# Minibinder design review: Solute-binding protein family 3/N-terminal domain-containing protein

The target is the Solute-binding protein family 3/N-terminal domain-containing protein from Gammaproteobacteria.

Target sequence: MWQQVVLLSCLSFFAVAEPLDVQFQSKMSPDWLTREPAGNESLELSLMRLIFAHNSGLRPDFALVNHTKASELTRTSPNSCMASILKNPQREAEFLFSKPFSAIEGLKLYLPAESLFHQPLQSKLKQWGGKVRLRELLLTEPDFILGLDRERSYGSNLDLLFKENAVSRNLYFKQSGAQIARLWPMLQQHRVSAVLEYPFMLATTDASQLEGYSVAEAEPLQLAYFACNKSETGQAIIDQLNQSIESLVGTRGYLGLHLKTVPTERQQDFLQNYNRLMPGDLD

Starting binder sequence: MKLTKEELDAIRKLMLTILAELGEDTPENVARVNALIDDLKANVEQKDIEEVFAEVMEFISSLGMSEDLTFLYQLGVAQAMREIKERKKRES

Modelled complex:
Amino acid sequence: MWQQVVLLSCLSFFAVAEPLDVQFQSKMSPDWLTREPAGNESLELSLMRLIFAHNSGLRPDFALVNHTKASELTRTSPNSCMASILKNPQREAEFLFSKPFSAIEGLKLYLPAESLFHQPLQSKLKQWGGKVRLRELLLTEPDFILGLDRERSYGSNLDLLFKENAVSRNLYFKQSGAQIARLWPMLQQHRVSAVLEYPFMLATTDASQLEGYSVAEAEPLQLAYFACNKSETGQAIIDQLNQSIESLVGTRGYLGLHLKTVPTERQQDFLQNYNRLMPGDLD
Amino acid sequence: MKLTKEELDAIRKLMLTILAELGEDTPENVARVNALIDDLKANVEQKDIEEVFAEVMEFISSLGMSEDLTFLYQLGVAQAMREIKERKKRES
């Protein structure tokens, strides 16, 4: 009698835990979870459907607000989160971040297909383990000019490299201001030897026009995260999201959605980076 | 490959939607997006999808937004244009 009463009380207490109400400040319509996916849904939305289908500890609601309002609400409301956010130091100081839930290919070094630099680069790639060591290239190829945007960040490692005096004469910095020098026309006109860019920026480019190389100093993947209010509720929401992310990252369905965004010839490299950088064990 | 006027109007709607979501939909920027698309529509027979894509990506870079906002804007438009290209390839 006494033990059964205690067990029932404990069972009732633990068995009736309410899901956490989460306000997602996002670009999604309020009803997107219950609708059939559009045929053109982004990678991030497809992954979020899997996360929320897996997770039973959250009750998400979606507010259609602009990015500025989303940041304000996430900063000020204890149960507010944002999806598909990039990390930076300012945001890490303002929000709690999940583990990464999505990945796209990182920056690559792009040259015209007819570039004379392909032969020297390809002869060095074996020594470099299949990735361009950009610092060594800039130090050893005096005619190689890398085109850069002065106001753009290329990530911490590359940004530090580009401030070194030893490589400065191999860099061309496009100025911003009243006249904007376009790097793509300069690449096509051979005024610079290469540029750094994301593969998605070549989404419509004929593959026969350019050749891309992985860069040792670049982040191999661009990762996206959930960010939540710096509160106890925000931390509880992050813990729930992380549990689902860790459980899903290694599944064929979750990885398969990522691989659809990567051309077949680059999928092996993407998978290798995914296995190293995404949370969880991949079978 | 050539875009249609209807596809350019779809790109306009997406560009204006994202611009507003980013809080950058000033009257000047809205007018610049509309002027870009109107010009592309007027020259739809003279420009292939790669030329249109390059003009749109450079336009986004010219808005003076932070790198995070420029990245999000470019990514969203690039994904839509890739989908248009893939659909047109299947239908050809």

All structures and binding effects here are model predictions, so experiments might show something different.

## Helices 1 and 4 at target Asn40, His67 and Arg91

The predicted outcome for Ile18→Gln/Leu69→His, compared with the starting binder, is a large gain. On binder helix 1, Ile18 has no stable contact, whereas Gln18 hydrogen-bonds to the backbone of target Asn40 and rests against target Ser42. Nearby, binder Thr17 and Glu21 gain contacts with the same loop. On helix 4, His69 lies against target His67, as the leucine does. Better anchoring of helix 1 is a plausible cause, though neither change is tested alone. This design becomes the current lead.

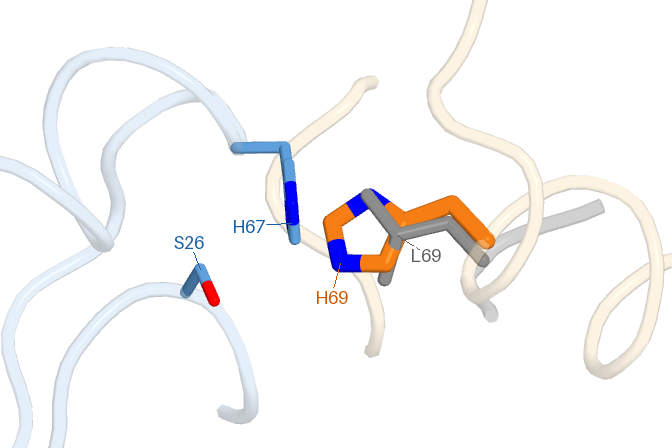
Leu69→His near target Ser26 and His67, with the old binder overlaid on the new pose, the old side chain gray, the new one orange and target residues blue. Here and below, any dashes link polar atoms that lie close in one sampled model; the discussion ignores those that don't recur across predictions.

With the current lead as the baseline, Asp68→Asn/Leu75→Ile leaves predicted affinity about level. Neutral Asn68 gives up the salt bridge to target Arg91, but keeps a hydrogen bond to the target backbone at Leu86 and adds one at Ser84, which may compensate. Ile75 meets target Ile104 and Phe200 just as Leu75 does. Neither change is kept.

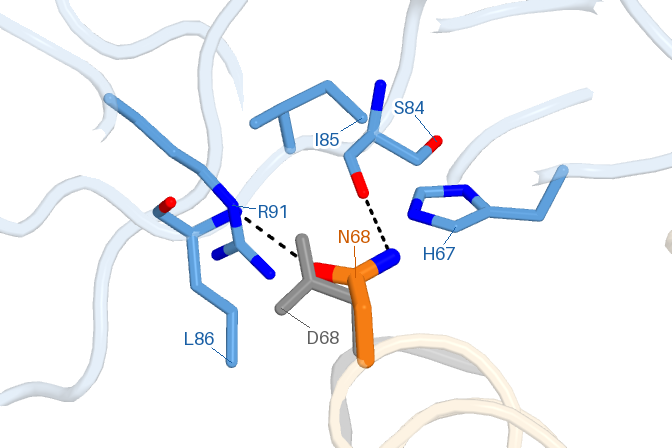
Asp68→Asn beside target Ser84, Leu86 and Arg91.

## The aromatic contacts around target Phe200

With Phe53→Gly in place, the binder is predicted to fall far short of the current lead. The Phe53 ring reaches from helix 3 across target Met201, Ala203 and Thr204, while glycine only grazes the last of these. Removing the ring probably leaves a nonpolar patch uncovered, and glycine may also loosen the helix. Phe53 stays.

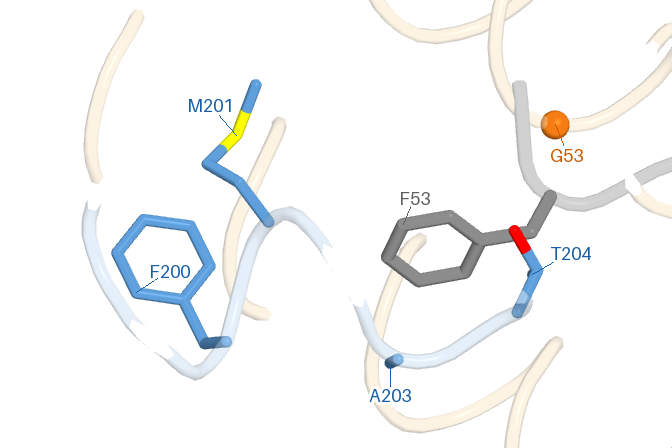
Phe53→Gly opposite target Phe200, Met201, Ala203 and Thr204.

The next design carries Phe71→Tyr, and its computed affinity falls sharply. Both rings sit among target Ile104, Tyr198, Phe200 and Gln222, so the local contacts do not explain the loss. The added hydroxyl may be costly to bury in this largely nonpolar pocket. Farther along helix 4, binder Met81 loses target Thr204, and binder Lys85 loses its bond to the backbone of target Thr205. The lead keeps Phe71.

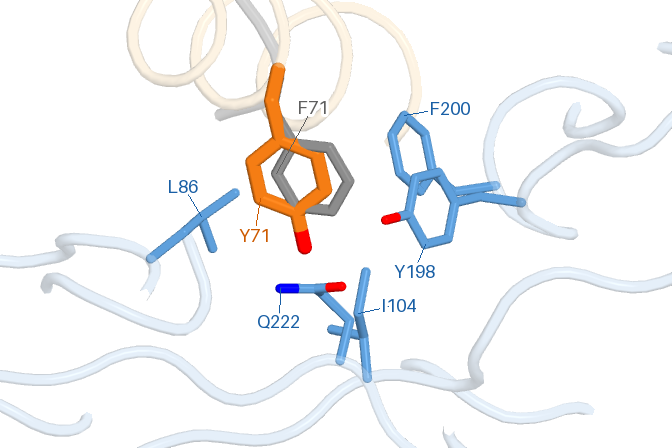
Phe71→Tyr among target Ile104, Tyr198, Phe200 and Gln222.

## Target Asn40 to Leu45 and the face of helix 4

The binder with Leu72→Arg/Arg82→Ala is a weaker predicted hit than the current lead. Arg72 trades the leucine's contact with target Ser84 for a salt bridge to target Glu44. Ala82 still touches target Ala203 but cannot reach target Pro263 or the backbone of target Lys260. Either change could be responsible, and despite the new salt bridge the pair is dropped.

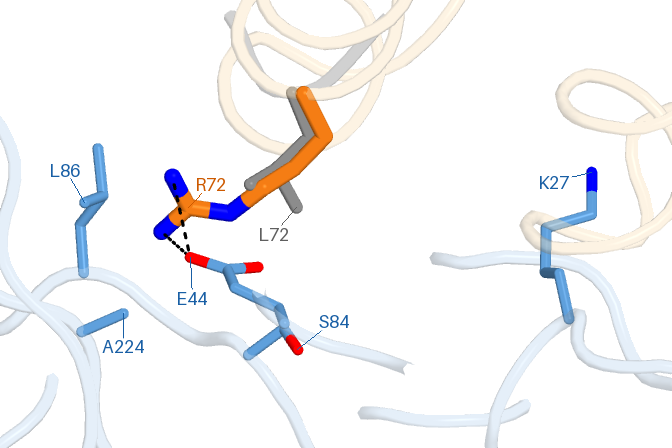
Leu72→Arg near target Lys27, Glu44 and Ser84.

For Glu21→Asp/Gln74→Ile, the modelled result against the current lead is a loss. Binder Glu21 hydrogen-bonds to both the backbone and side chain of target Ser42. The shorter Asp21 forfeits these bonds and pairs with target Arg35 instead. Ile74 settles against target Ile180 and Phe200, whereas Gln74 makes only glancing contacts, but binder Ile49, Phe53 and Asp68 each lose a contact. The cost could arise at either site, and neither change is retained.

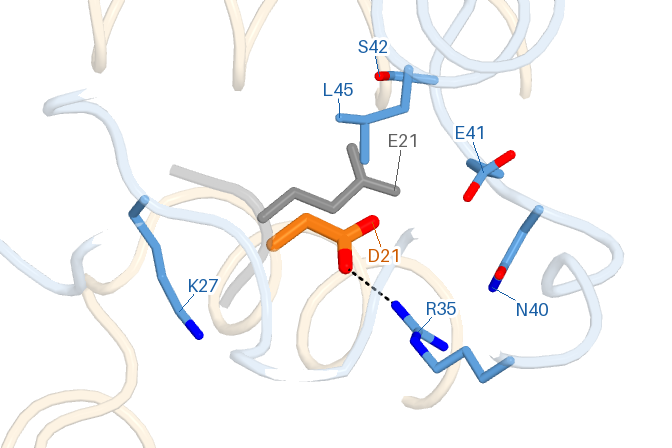
Glu21→Asp with target Arg35, Glu41, Ser42 and Leu45.

Relative to the current lead, Glu21→Ser greatly lowers predicted affinity. Serine keeps the backbone-to-backbone bond with target Met28 but loses target Ser42 and Leu45, and binder Thr17 comes away from target Asn40. Removing a negative charge beside target Glu41 might be expected to help, so the result suggests that the glutamate's reach and hydrogen bonds outweigh that repulsion. Glu21 remains.

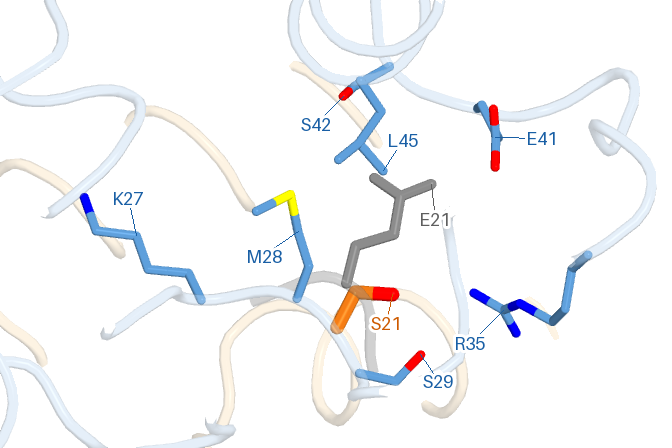
Glu21→Ser with target Met28, Glu41, Ser42 and Leu45.

## The target loops at Thr204 and Asn40

Carrying Met81→Gln/Lys85→Glu, the binder underperforms the current lead by a wide predicted margin. In the lead, both residues lie against target Thr204 near the end of helix 4, and Lys85 hydrogen-bonds to the target backbone at Thr204 and Thr205. The variant cannot be placed reliably on the target, so its contacts are unknown. A glutamate side chain cannot donate hydrogen bonds as lysine does, which is one possible cause. Both changes are set aside.

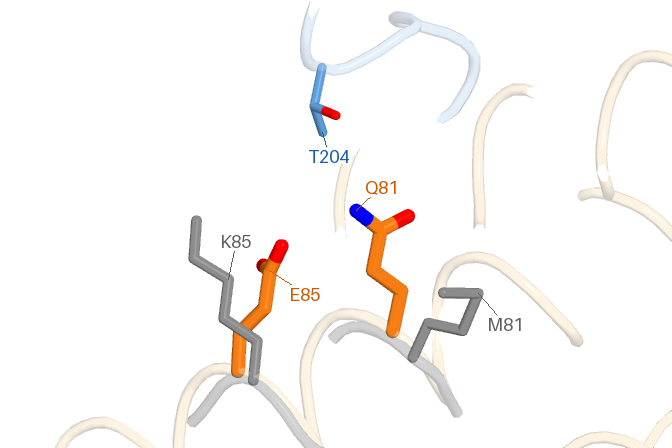
Met81→Gln/Lys85→Glu near target Thr204, with the old binder overlaid on the new pose.

When the binder is modified through Leu14→Val/Gln18→His, its predicted affinity rises. Val14 touches target Asn40 as the leucine does, and His18 preserves both the bond to that residue's backbone and the contact with target Ser42. Elsewhere, binder His69 loses its contact with target His67. These contacts do not account for the gain, though a snugger fit to the loop is conceivable. Both changes enter the current lead.

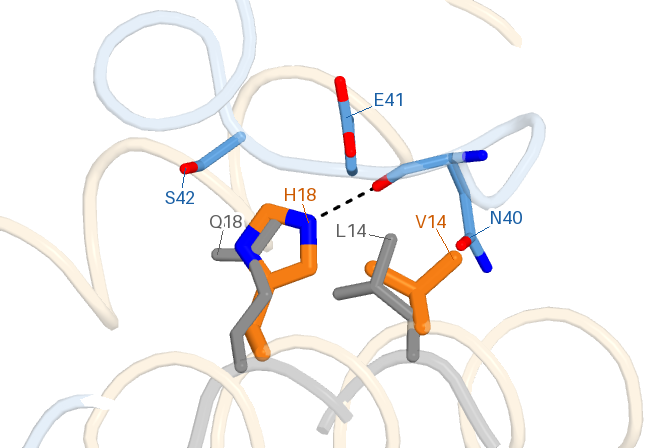
Leu14→Val/Gln18→His along target Asn40, Glu41 and Ser42.

The design with Ile49→Ser/Phe53→Met is a far weaker hit in the model than the current lead. Ser49 only brushes target Thr204, where isoleucine sits firmly. Met53 reaches that threonine but misses target Met201 and Ala203. Together with the glycine result, this suggests that helix 3 needs broad nonpolar coverage here, although Ser49 may share the blame. The lead is unchanged.

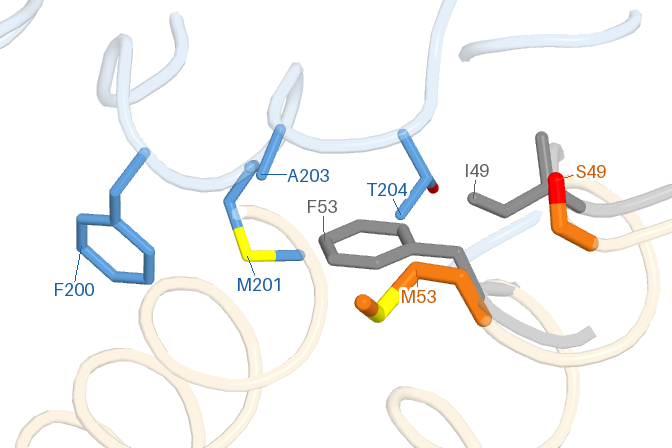
Ile49→Ser/Phe53→Met facing target Met201, Ala203 and Thr204.

The computed outcome for Glu21→Met/Leu72→Ser, set against the current lead, is a large loss. Met21 keeps contact with target Leu45 and forms a backbone bond with target Met28, but its nonpolar side chain does not replace the hydrogen bonds to target Ser42. Ser72 scarcely reaches target Glu44, on which Leu72 rests in this lead, and binder Asp68 loses its hold on target Leu86. The missing Ser42 bonds are again suspect, though their effect is not isolated. Neither change goes forward.

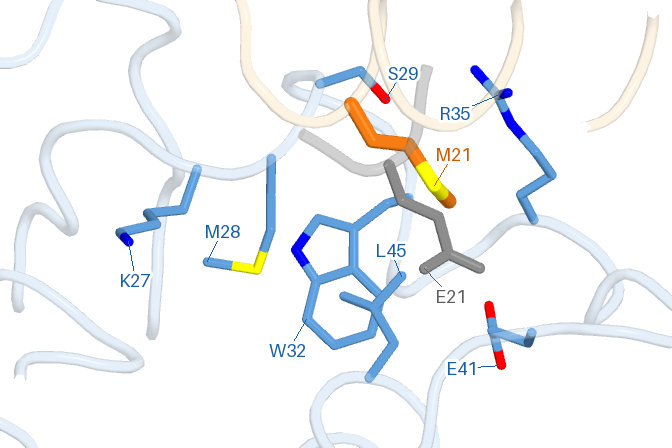
Glu21→Met near target Met28, Glu41 and Leu45.

## Helix 4 at target Thr261 and helix 1 at target Ser42

Taking the current lead as the baseline, Leu75→His raises predicted affinity. Histidine keeps the leucine's contacts with target Ile104 and Phe200 and adds target Thr261. A flat, polar ring may suit this border between nonpolar and polar surface. Elsewhere, binder Asp25 gains a salt bridge to target Lys27, and binder His69 and Leu72 regain target His67 and Ser84, while binder Glu50 loses a bond to the backbone of target Asp206. The benefit may therefore be partly indirect. This design becomes the current lead.

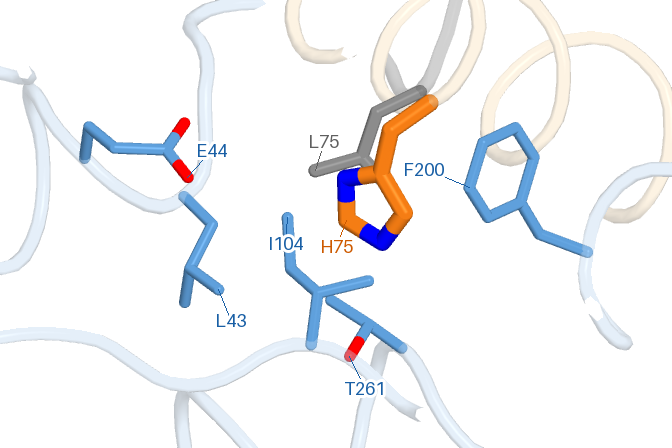
Leu75→His among target Ile104, Phe200 and Thr261.

With Glu21→Asn/Gln79→Thr in place, the binder is expected to roughly match the current lead. Asn21 retains the bond to the backbone of target Ser42 and the contact with target Leu45, shedding both the bond to the serine's side chain and the repulsion from target Glu41. Thr79 touches target Thr261 as Gln79 does. Asp, Ser and Met at binder position 21 all lack that Ser42 backbone bond, which suggests it matters more than the charge. The lead stays as it is.

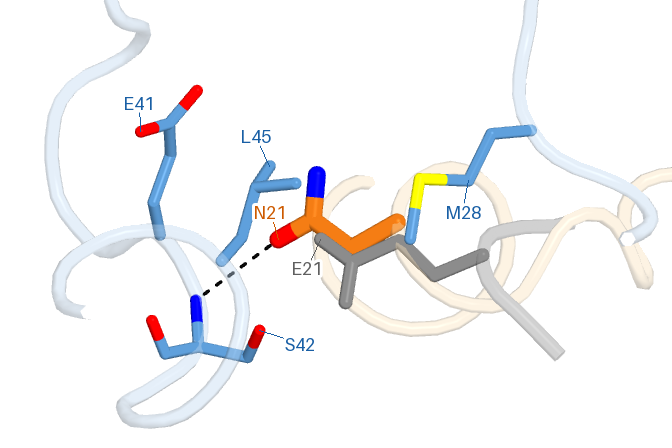
Glu21→Asn beside target Glu41, Ser42 and Leu45.

## The charged contacts and the surface near target Ala203

Ile49→Val/Glu58→Asn modifies helix 3, and modelled affinity holds steady. The smaller Val49 still offers target Thr204 a branched nonpolar side chain. Asn58 exchanges the salt bridge with target Arg182 for a hydrogen bond to target Gln179, so that ion pair appears replaceable. The changes are not adopted.

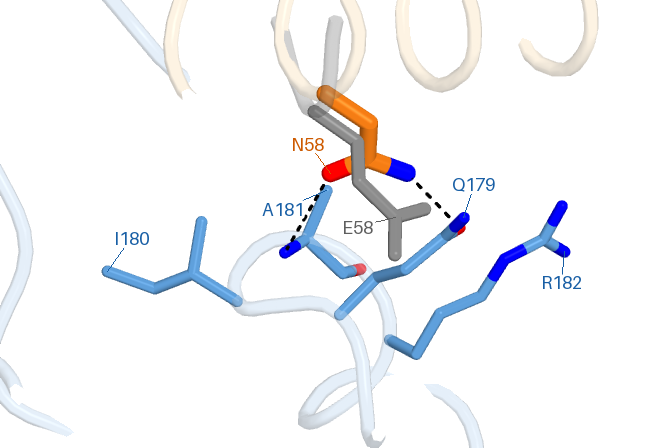
Glu58→Asn near target Gln179 and Arg182.

The binder with Lys13→Asp/Arg82→Ala is a predicted hit comparable to the current lead. Position 13 only skims target Asn40 with either charge. Ala82 loses target Lys260 and Pro263 and hardly meets target Ala203, although binder Met81 and Lys85 now engage that alanine. This tolerance points toward Arg72 as the liability in Leu72→Arg/Arg82→Ala, but the backgrounds differ. Lys13 and Arg82 stay.

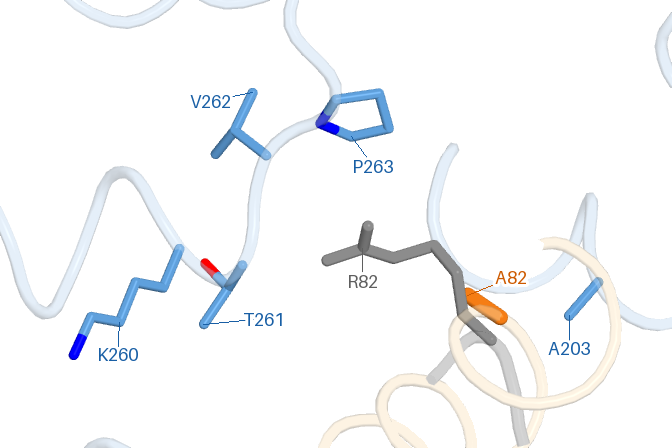
Arg82→Ala opposite target Ala203, Lys260 and Pro263.

The predicted result for Met57→Val/Asp68→Glu, compared with the current lead, is a wash. The longer Glu68 preserves the salt bridge to target Arg91 and the contact with target Leu86. Val57 touches target Met201 and adds target Thr204, while binder Ile49 and Phe53 lose contacts along the same stretch. Packing seems to be redistributed with no net benefit, and neither change is kept.

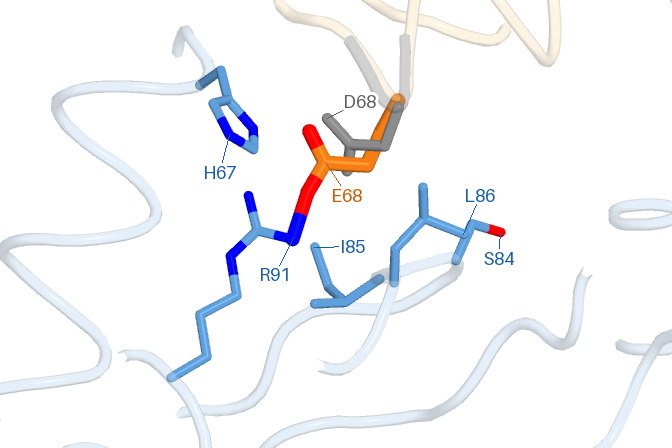
Asp68→Glu beside target Leu86 and Arg91.

Against the current lead, Ala78→Gly keeps computed affinity near baseline. The alanine's methyl group rests on target Phe200, whereas glycine makes only faint contact with target Phe200 and Ala203. Neighbouring contacts around target Thr204 are both gained and lost. The methyl group appears to contribute little, and the lead retains Ala78.

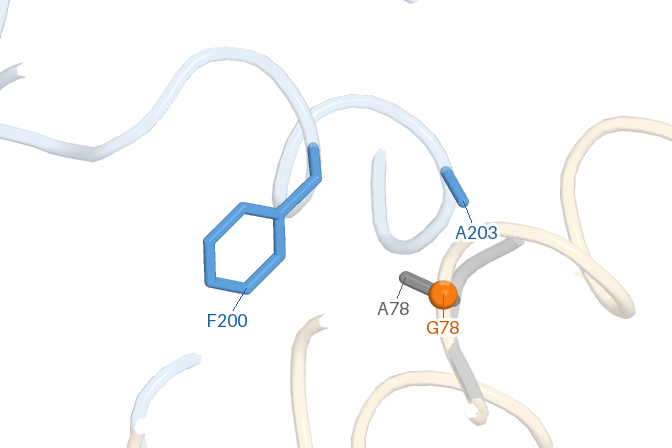
Ala78→Gly next to target Phe200 and Ala203.

## The interface as a whole

The best design overall carries Leu14→Val/Ile18→His/Leu69→His/Leu75→His relative to the starting binder. It is predicted to bind far better, and its interface is modelled with confidence.

Final binder sequence: MKLTKEELDAIRKVMLTHLAELGEDTPENVARVNALIDDLKANVEQKDIEEVFAEVMEFISSLGMSEDHTFLYQHGVAQAMREIKERKKRES

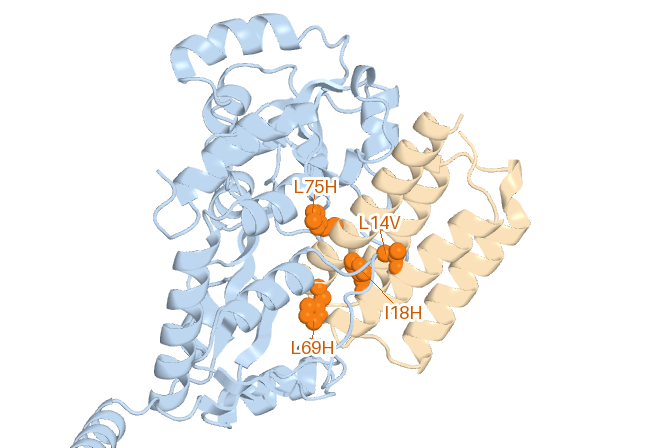
The final complex, with the target pale blue, the binder pale orange and the side chains that differ from the start as orange spheres.

The predictions favor an aromatic core on the binder, with Phe53 across target Met201, Ala203 and Thr204, and Phe71 in the pocket lined by target Ile104, Tyr198 and Phe200. Beside it, they prefer histidine to leucine at binder position 75, where the ring also reaches target Thr261. On helix 1, they favor polar side chains that bond to the target backbone: His18, paired with Val14, at target Asn40, and Glu21, or apparently Asn21, at target Ser42. Binder His69, Leu72, Met81 and Lys85 look worth keeping, though the evidence comes only from paired changes.

Binder positions 13, 49, 57, 58, 68, 78, 79 and 82 each accept at least one substitution in a design with little predicted change. The changes to avoid are removing the ring at 53, adding a hydroxyl at 71, giving 21 a side chain that misses the backbone of target Ser42, and introducing Gln81 with Glu85. A new salt bridge is no assurance of a predicted gain when it comes at the expense of packing or backbone hydrogen bonds.